The target was an acetyltransferase from Bacillota: MDKGVDMEQYIFELAQYGDIKDILSLIKLRIKWMDEKGIEQWNKTDYLNCYPSEYFQNCIFKKELYVLKVKENKTIVGAVALHTYDSRWKDKDSSYYVHNLVTSVNACCAGIVLINNCELVAKNNNKRYLRLDCQASNIKLNRYYERLGFGYVGIIKDGLYVGNKREKII

The starting binder was a 118-residue nanobody (VHH): EVQLVESGGGLVQPGGSLTLSCAASGFNFSDHEMAWYRQAPGKKRELVAGVYKDGRAEYMDSVKGRFTISRDNAKNSVYLQMNSLRAEDTAVYYCAALPLGPWSQNYWGQGTLVTVSS

Computed backbone of the complex, before any changes:
Amino acid sequence: MDKGVDMEQYIFELAQYGDIKDILSLIKLRIKWMDEKGIEQWNKTDYLNCYPSEYFQNCIFKKELYVLKVKENKTIVGAVALHTYDSRWKDKDSSYYVHNLVTSVNACCAGIVLINNCELVAKNNNKRYLRLDCQASNIKLNRYYERLGFGYVGIIKDGLYVGNKREKII
Amino acid sequence: EVQLVESGGGLVQPGGSLTLSCAASGFNFSDHEMAWYRQAPGKKRELVAGVYKDGRAEYMDSVKGRFTISRDNAKNSVYLQMNSLRAEDTAVYYCAALPLGPWSQNYWGQGTLVTVSS
């Protein structure tokens, strides 16, 4: 009774180049959702210009982009990039860096399924840490990652972005 | 200070061949995956082929079997051998160094024009 999430309804797999259109659509819908909810995050940044199609093509080439699909109809309901390098982290510890985590507004619990699968990928590749950053002012998101075992380890300033660096020991 | 300089473009008949070259400077070449992109008139720039740091290559389906990408880390150079060229291959071809970090853009060359026409 403590599993909380039905992993059997989703497939987690490497993205294919044909998935990029659907991934970009998912991001646009999340941005629209943020506008409707009065949330100030991606919808108040130049997010889509920072992450154009070429960025996702690069990630797919590098085998760093994953999608979450509904098993029954193969609809993409989530995406995440697992990078092996992030210059804003100074150490050389073997890690994956979680970026561009997005879920469908209608796919409840897809975020935890994505994170759990990222942890499994990190473990299977003998990574020491799974790392991410999230907007420092987003109290709800920071509490969410804290509950998932991502401990605060510092701050990132990247232009106008101020983020909390968080890591989970694998 | 970063420079990627493409060469080898030109006019070629269908079925012909060209070799594109890219000379890189101003960064640590061996740390980067490298790629060729192309942009046909009125279309978005698209990935053609990429080469990992260790020399393994990957190709988009449209060019697989006809194009070969390679790198020479000693010469800081990337090559694209294009065989069995088709009219659809007409584009400006760009050498790209893929970024190390998630926020960085590709380093881009200026592009070299390939025209496949009778």

The site combined a helical patch of the target, including E54, N58, F61 and K62, with strand and loop residues such as H83, Y85, R88 and H99. The binder's framework and all three CDR loops met the helical patch, and CDR3 also reached the second group. Numbering runs sequentially along each chain, without an antibody scheme. All structures and binding effects here were computed, not measured.

## Step 1: W103Y

W103, in the binder's CDR3, lay against target Y51 and R88. Taken on its own, W103Y was predicted to favor binding, and the variant became the current lead. The tyrosine contacted target D86, R88 and H99, hydrogen-bonding to the last two. A smaller, more polar side chain may have suited these polar neighbors.

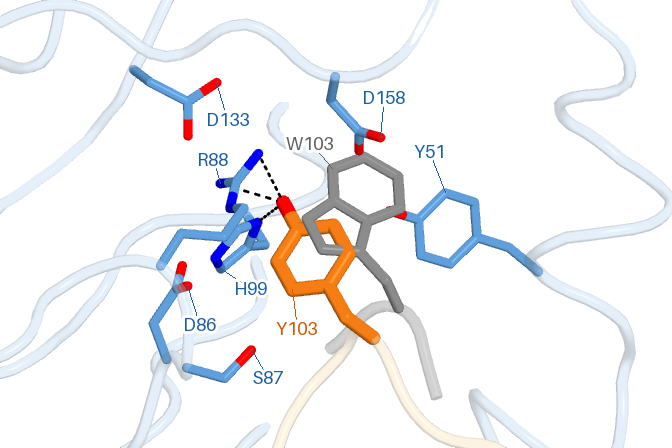
W103Y, with the old side chain gray, the new one orange, and target residues including D86, R88 and H99 blue. These views use one predicted model apiece and draw its polar contacts as dashes; the text goes by what most predictions agree on, which may be fewer bonds.

## Step 2: E58Q

E58 in CDR2 touched target F61 and formed a salt bridge with target K63. Computationally, the binder carrying E58Q bound less well than the current lead and was set aside. Glutamine kept the F61 contact but lost the bridge, suggesting that the charge mattered.

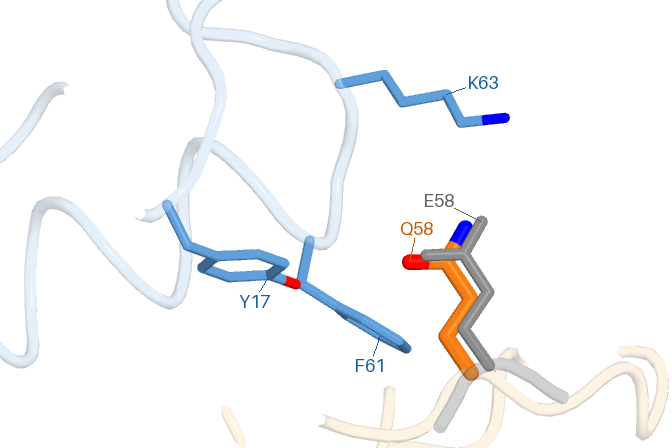
E58Q beside target Y17, F61 and K63.

## Step 3: Y52L

Y52 in CDR2 rested against target F61 and hydrogen-bonded to its backbone. With Y52L in place, the binder was predicted to bind far more loosely, so tyrosine stayed. Leucine still touched F61, but probably could not replace both a ring and a hydrogen bond.

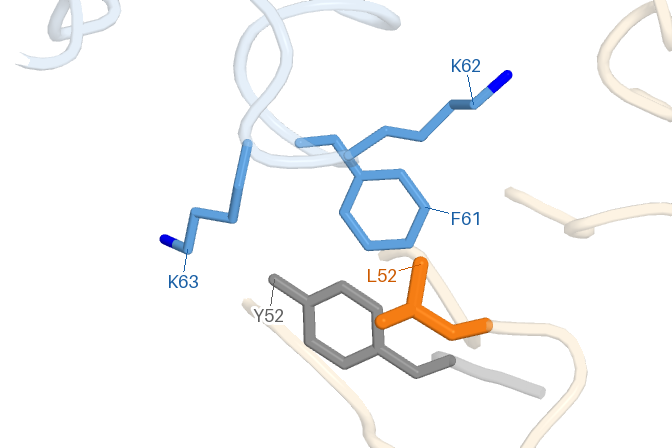
Y52L near target F61, K62 and K63.

## Step 4: L98D

L98 in CDR3 nestled against target N58, F61 and K62. By itself, L98D appeared in the model to disfavor binding strongly and was dropped. The variant could not be placed reliably on the target. Burying a charge beside F61 was a plausible cost.

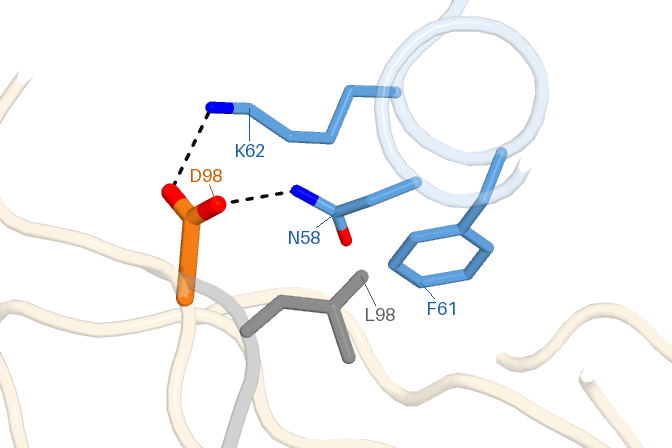
L98D with target N58, F61 and K62.

## Step 5: Y103R

The lead's Y103 contacted target D86, R88 and H99. Computationally, the binder carrying Y103R bound comparably to the current lead, which kept tyrosine. Arginine made no lasting contact, so the gain in step 1 may have owed more to removing tryptophan than to adding hydrogen bonds.

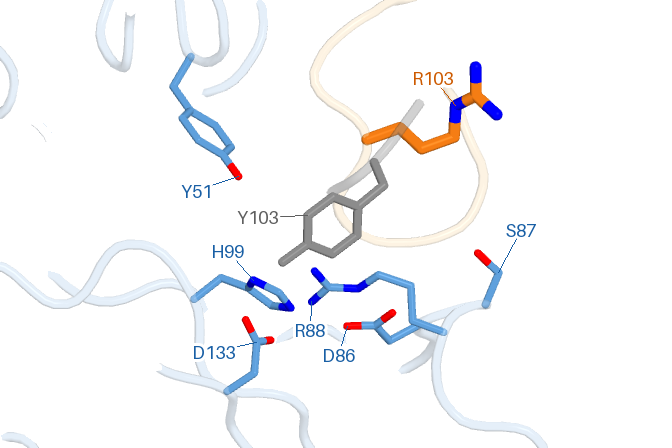
Y103R near target D86, R88 and H99.

## Step 6: E58W

Binder E58 still met target F61 and paired with target K63. Once E58W was introduced, predicted binding became much looser, and glutamate stayed. No dependable bound arrangement emerged. Tryptophan removed the charge, as glutamine had, and its bulk probably added a further penalty.

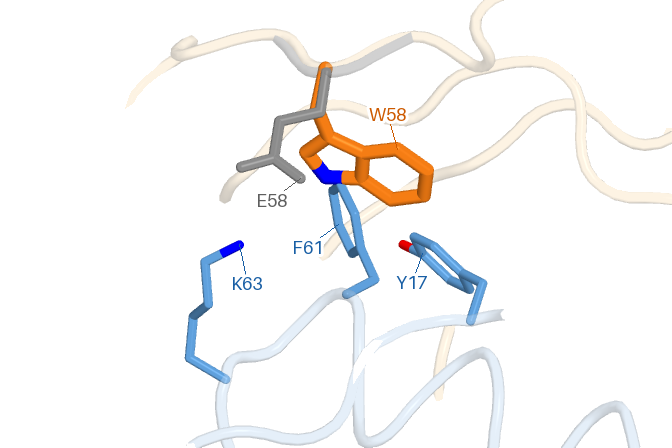
E58W overlaid on the lead's pose, with target Y17, F61 and K63.

## Step 7: P99A

P99 in CDR3 hydrogen-bonded through its backbone to target K62. Taken alone, P99A was predicted to favor binding, and it joined Y103 in the current lead. The backbone bond survived, while binder P102 gained contact with target Y55 and binder L98 lost contact with target K62. Removing proline's constraint may have let the loop settle differently.

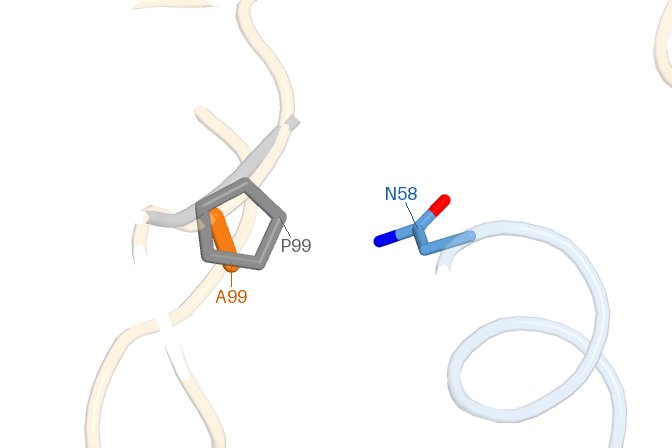
P99A beside target N58.

## Step 8: G50W

G50 in CDR2 only grazed target F61. Computationally, the G50W binder bound far less well than the current lead and was discarded. Its placement was uncertain, but there was probably too little room for an indole ring.

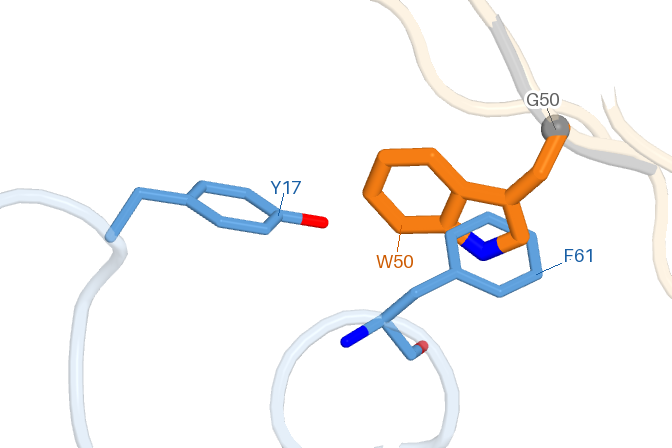
G50W overlaid on the lead's pose, with target Y17 and F61.

## Step 9: G50Y

G50Y put tyrosine at the same binder position, on the edge of target F61. With it, the binder was predicted to hold the target far more loosely, so glycine remained. Again the model gave no trustworthy complex, consistent with crowding by large rings. Small replacements went untested.

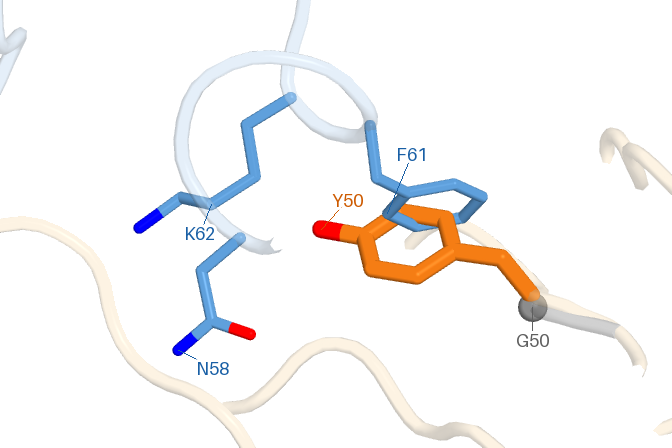
G50Y overlaid on the lead's pose, with target N58, F61 and K62.

## Step 10: E33Y

E33 in CDR1 lay against target F61 and K62, forming a salt bridge with the lysine. On its own, E33Y was predicted to disfavor binding strongly and was not kept. The bound geometry was unresolved, leaving lost charge and added bulk as possible causes.

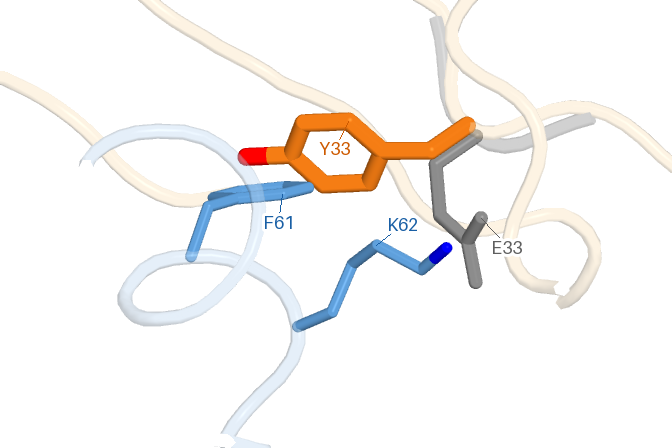
E33Y overlaid on the lead's pose, with target F61 and K62.

## Step 11: S104D

S104 in CDR3 had no consistent partner on the target. Computationally, the binder carrying S104D bound better than the current lead and replaced it. Aspartate merely brushed target Y85 and S87, so direct contacts did not explain the gain.

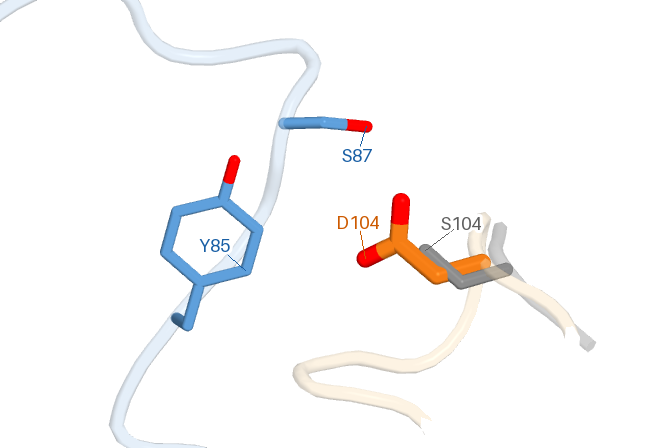
S104D near target Y85 and S87.

## Step 12: A99L

Binder A99 held a backbone hydrogen bond to target K62. Once A99L was made, modelled binding was far looser, and alanine stayed. That bond persisted, but the one from the neighboring binder L100 backbone to K62 disappeared. The larger side chain may have displaced the loop.

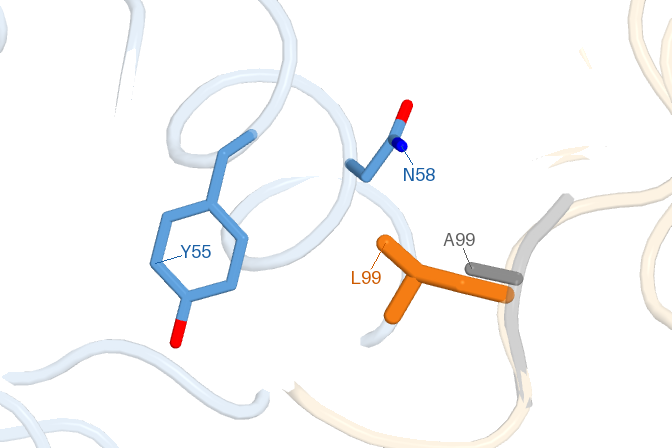
A99L beside target Y55 and N58.

## Step 13: L100K

Besides its backbone bond to target K62, L100 in CDR3 leaned on target Y85. Taken on its own, L100K appeared binding-neutral in the model, and the lead was unchanged. Both contacts remained, perhaps because lysine's long hydrocarbon stem could stand in for leucine.

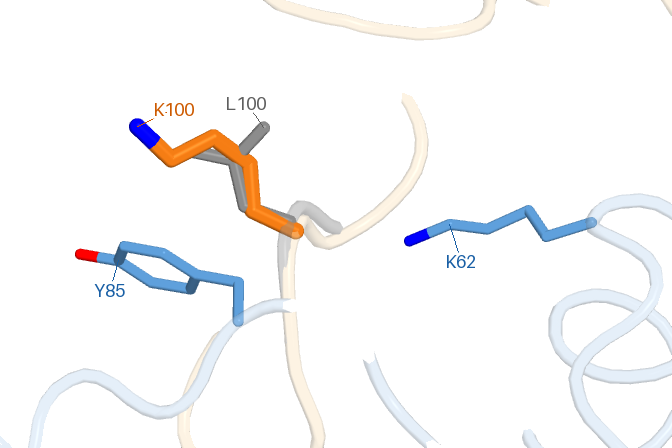
L100K with target K62 and Y85.

## Step 14: L100V

L100V shortened the same binder residue, which met target K62 and Y85. Computationally, this variant bound far less well than the current lead and was rejected. Both contacts persisted, leaving the loss unexplained. Unlike leucine and lysine, valine branches right next to the backbone, which may have strained the loop.

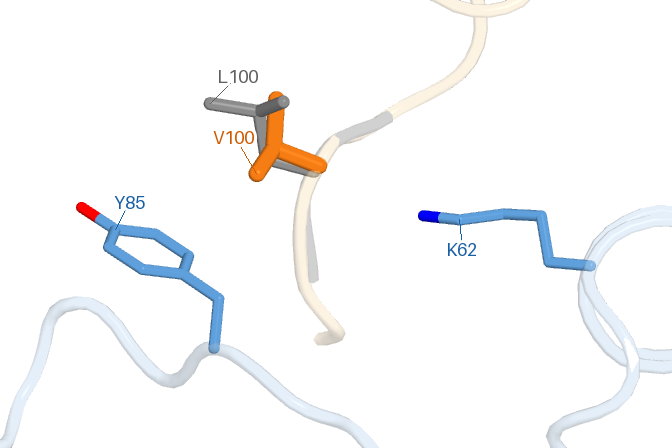
L100V with target K62 and Y85.

## Step 15: P102T

P102 in CDR3 sat against target Y55, H83 and H99. With P102T in place, predicted binding was much weaker, so proline stayed. Threonine touched target Y51 and H99 and hydrogen-bonded to target Y55 and H83. Those bonds apparently could not make up for proline's rigidity and fit among the rings.

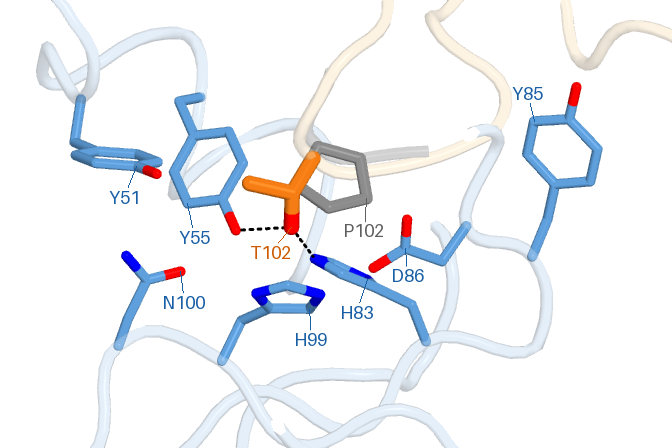
P102T among target residues including Y51, Y55, H83 and H99.

## Step 16: N106P

N106 in CDR3 hydrogen-bonded to target N58. By itself, N106P was predicted to be binding-neutral and was not carried forward. Proline lost that bond, and binder Y103 lost its bond to target R88. In possible compensation, binder E33 gained a salt bridge and binder L98 a contact with target K62, while the binder's L47 backbone bonded to target Q57.

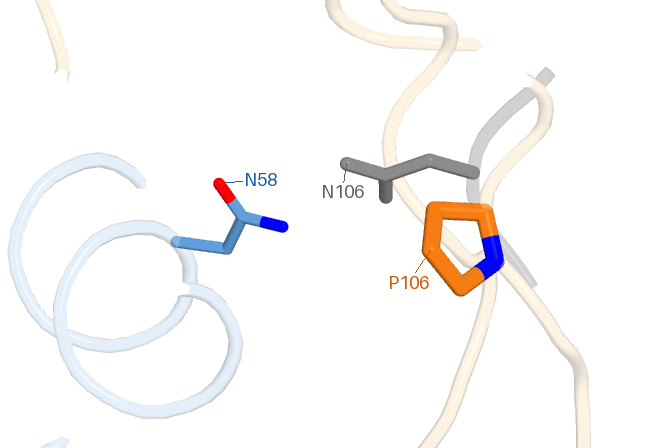
N106P beside target N58.

## Step 17: N28T

N28 in CDR1 made no persistent contact with the target. Computationally, the binder carrying N28T bound about as well as the current lead, which was retained. Threonine found no partner either, as expected outside the interface.

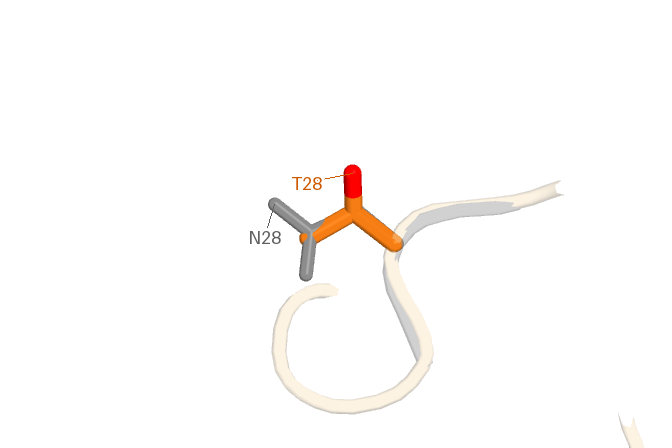
N28T, with no target residue close enough to draw.

## The resulting design

The best design carried P99A, W103Y and S104D: EVQLVESGGGLVQPGGSLTLSCAASGFNFSDHEMAWYRQAPGKKRELVAGVYKDGRAEYMDSVKGRFTISRDNAKNSVYLQMNSLRAEDTAVYYCAALALGPYDQNYWGQGTLVTVSS

It was predicted to bind far better than the start, and its interface was modelled with confidence.

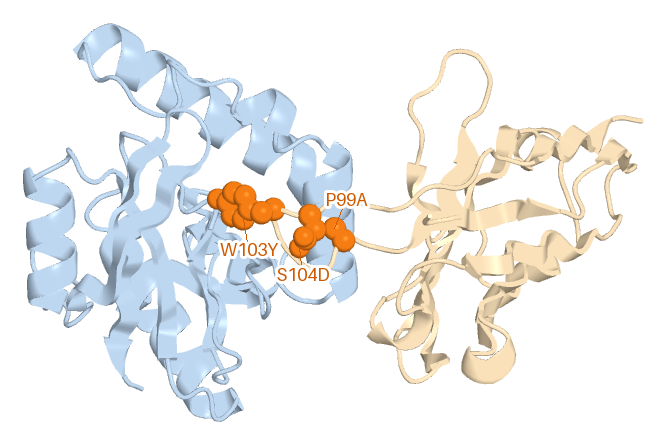
The whole final complex, with the target pale blue, the binder pale orange, and the side chains from P99A, W103Y and S104D as orange spheres.

## What this target wanted

The predictions favored a close fit around target F61, with tyrosine at binder position 52, hydrophobic leucine at 98 and glycine at 50. They also favored glutamates at 33 and 58, facing target K62 and K63. In the final framework, Y37 bonded to target N58, R45 and W108 met target E54, and L47 and M60 touched target Y17, though no mutation tested these contacts.

In CDR3, the predictions favored small alanine at 99 and leucine or lysine at 100, with both backbones bonded to target K62. They preferred proline at 102, tyrosine or arginine over tryptophan at 103, and aspartate over serine at 104. Positions 28 and 106 tolerated the mutations tried.

The mutations to avoid, by these predictions, were large rings at 33, 50 or 58, loss of the charge at 58, leucine at 52 or 99, aspartate at 98, valine at 100 and threonine at 102. Fit, charge pairing and loop shape seemed better guides than added hydrogen bonds alone.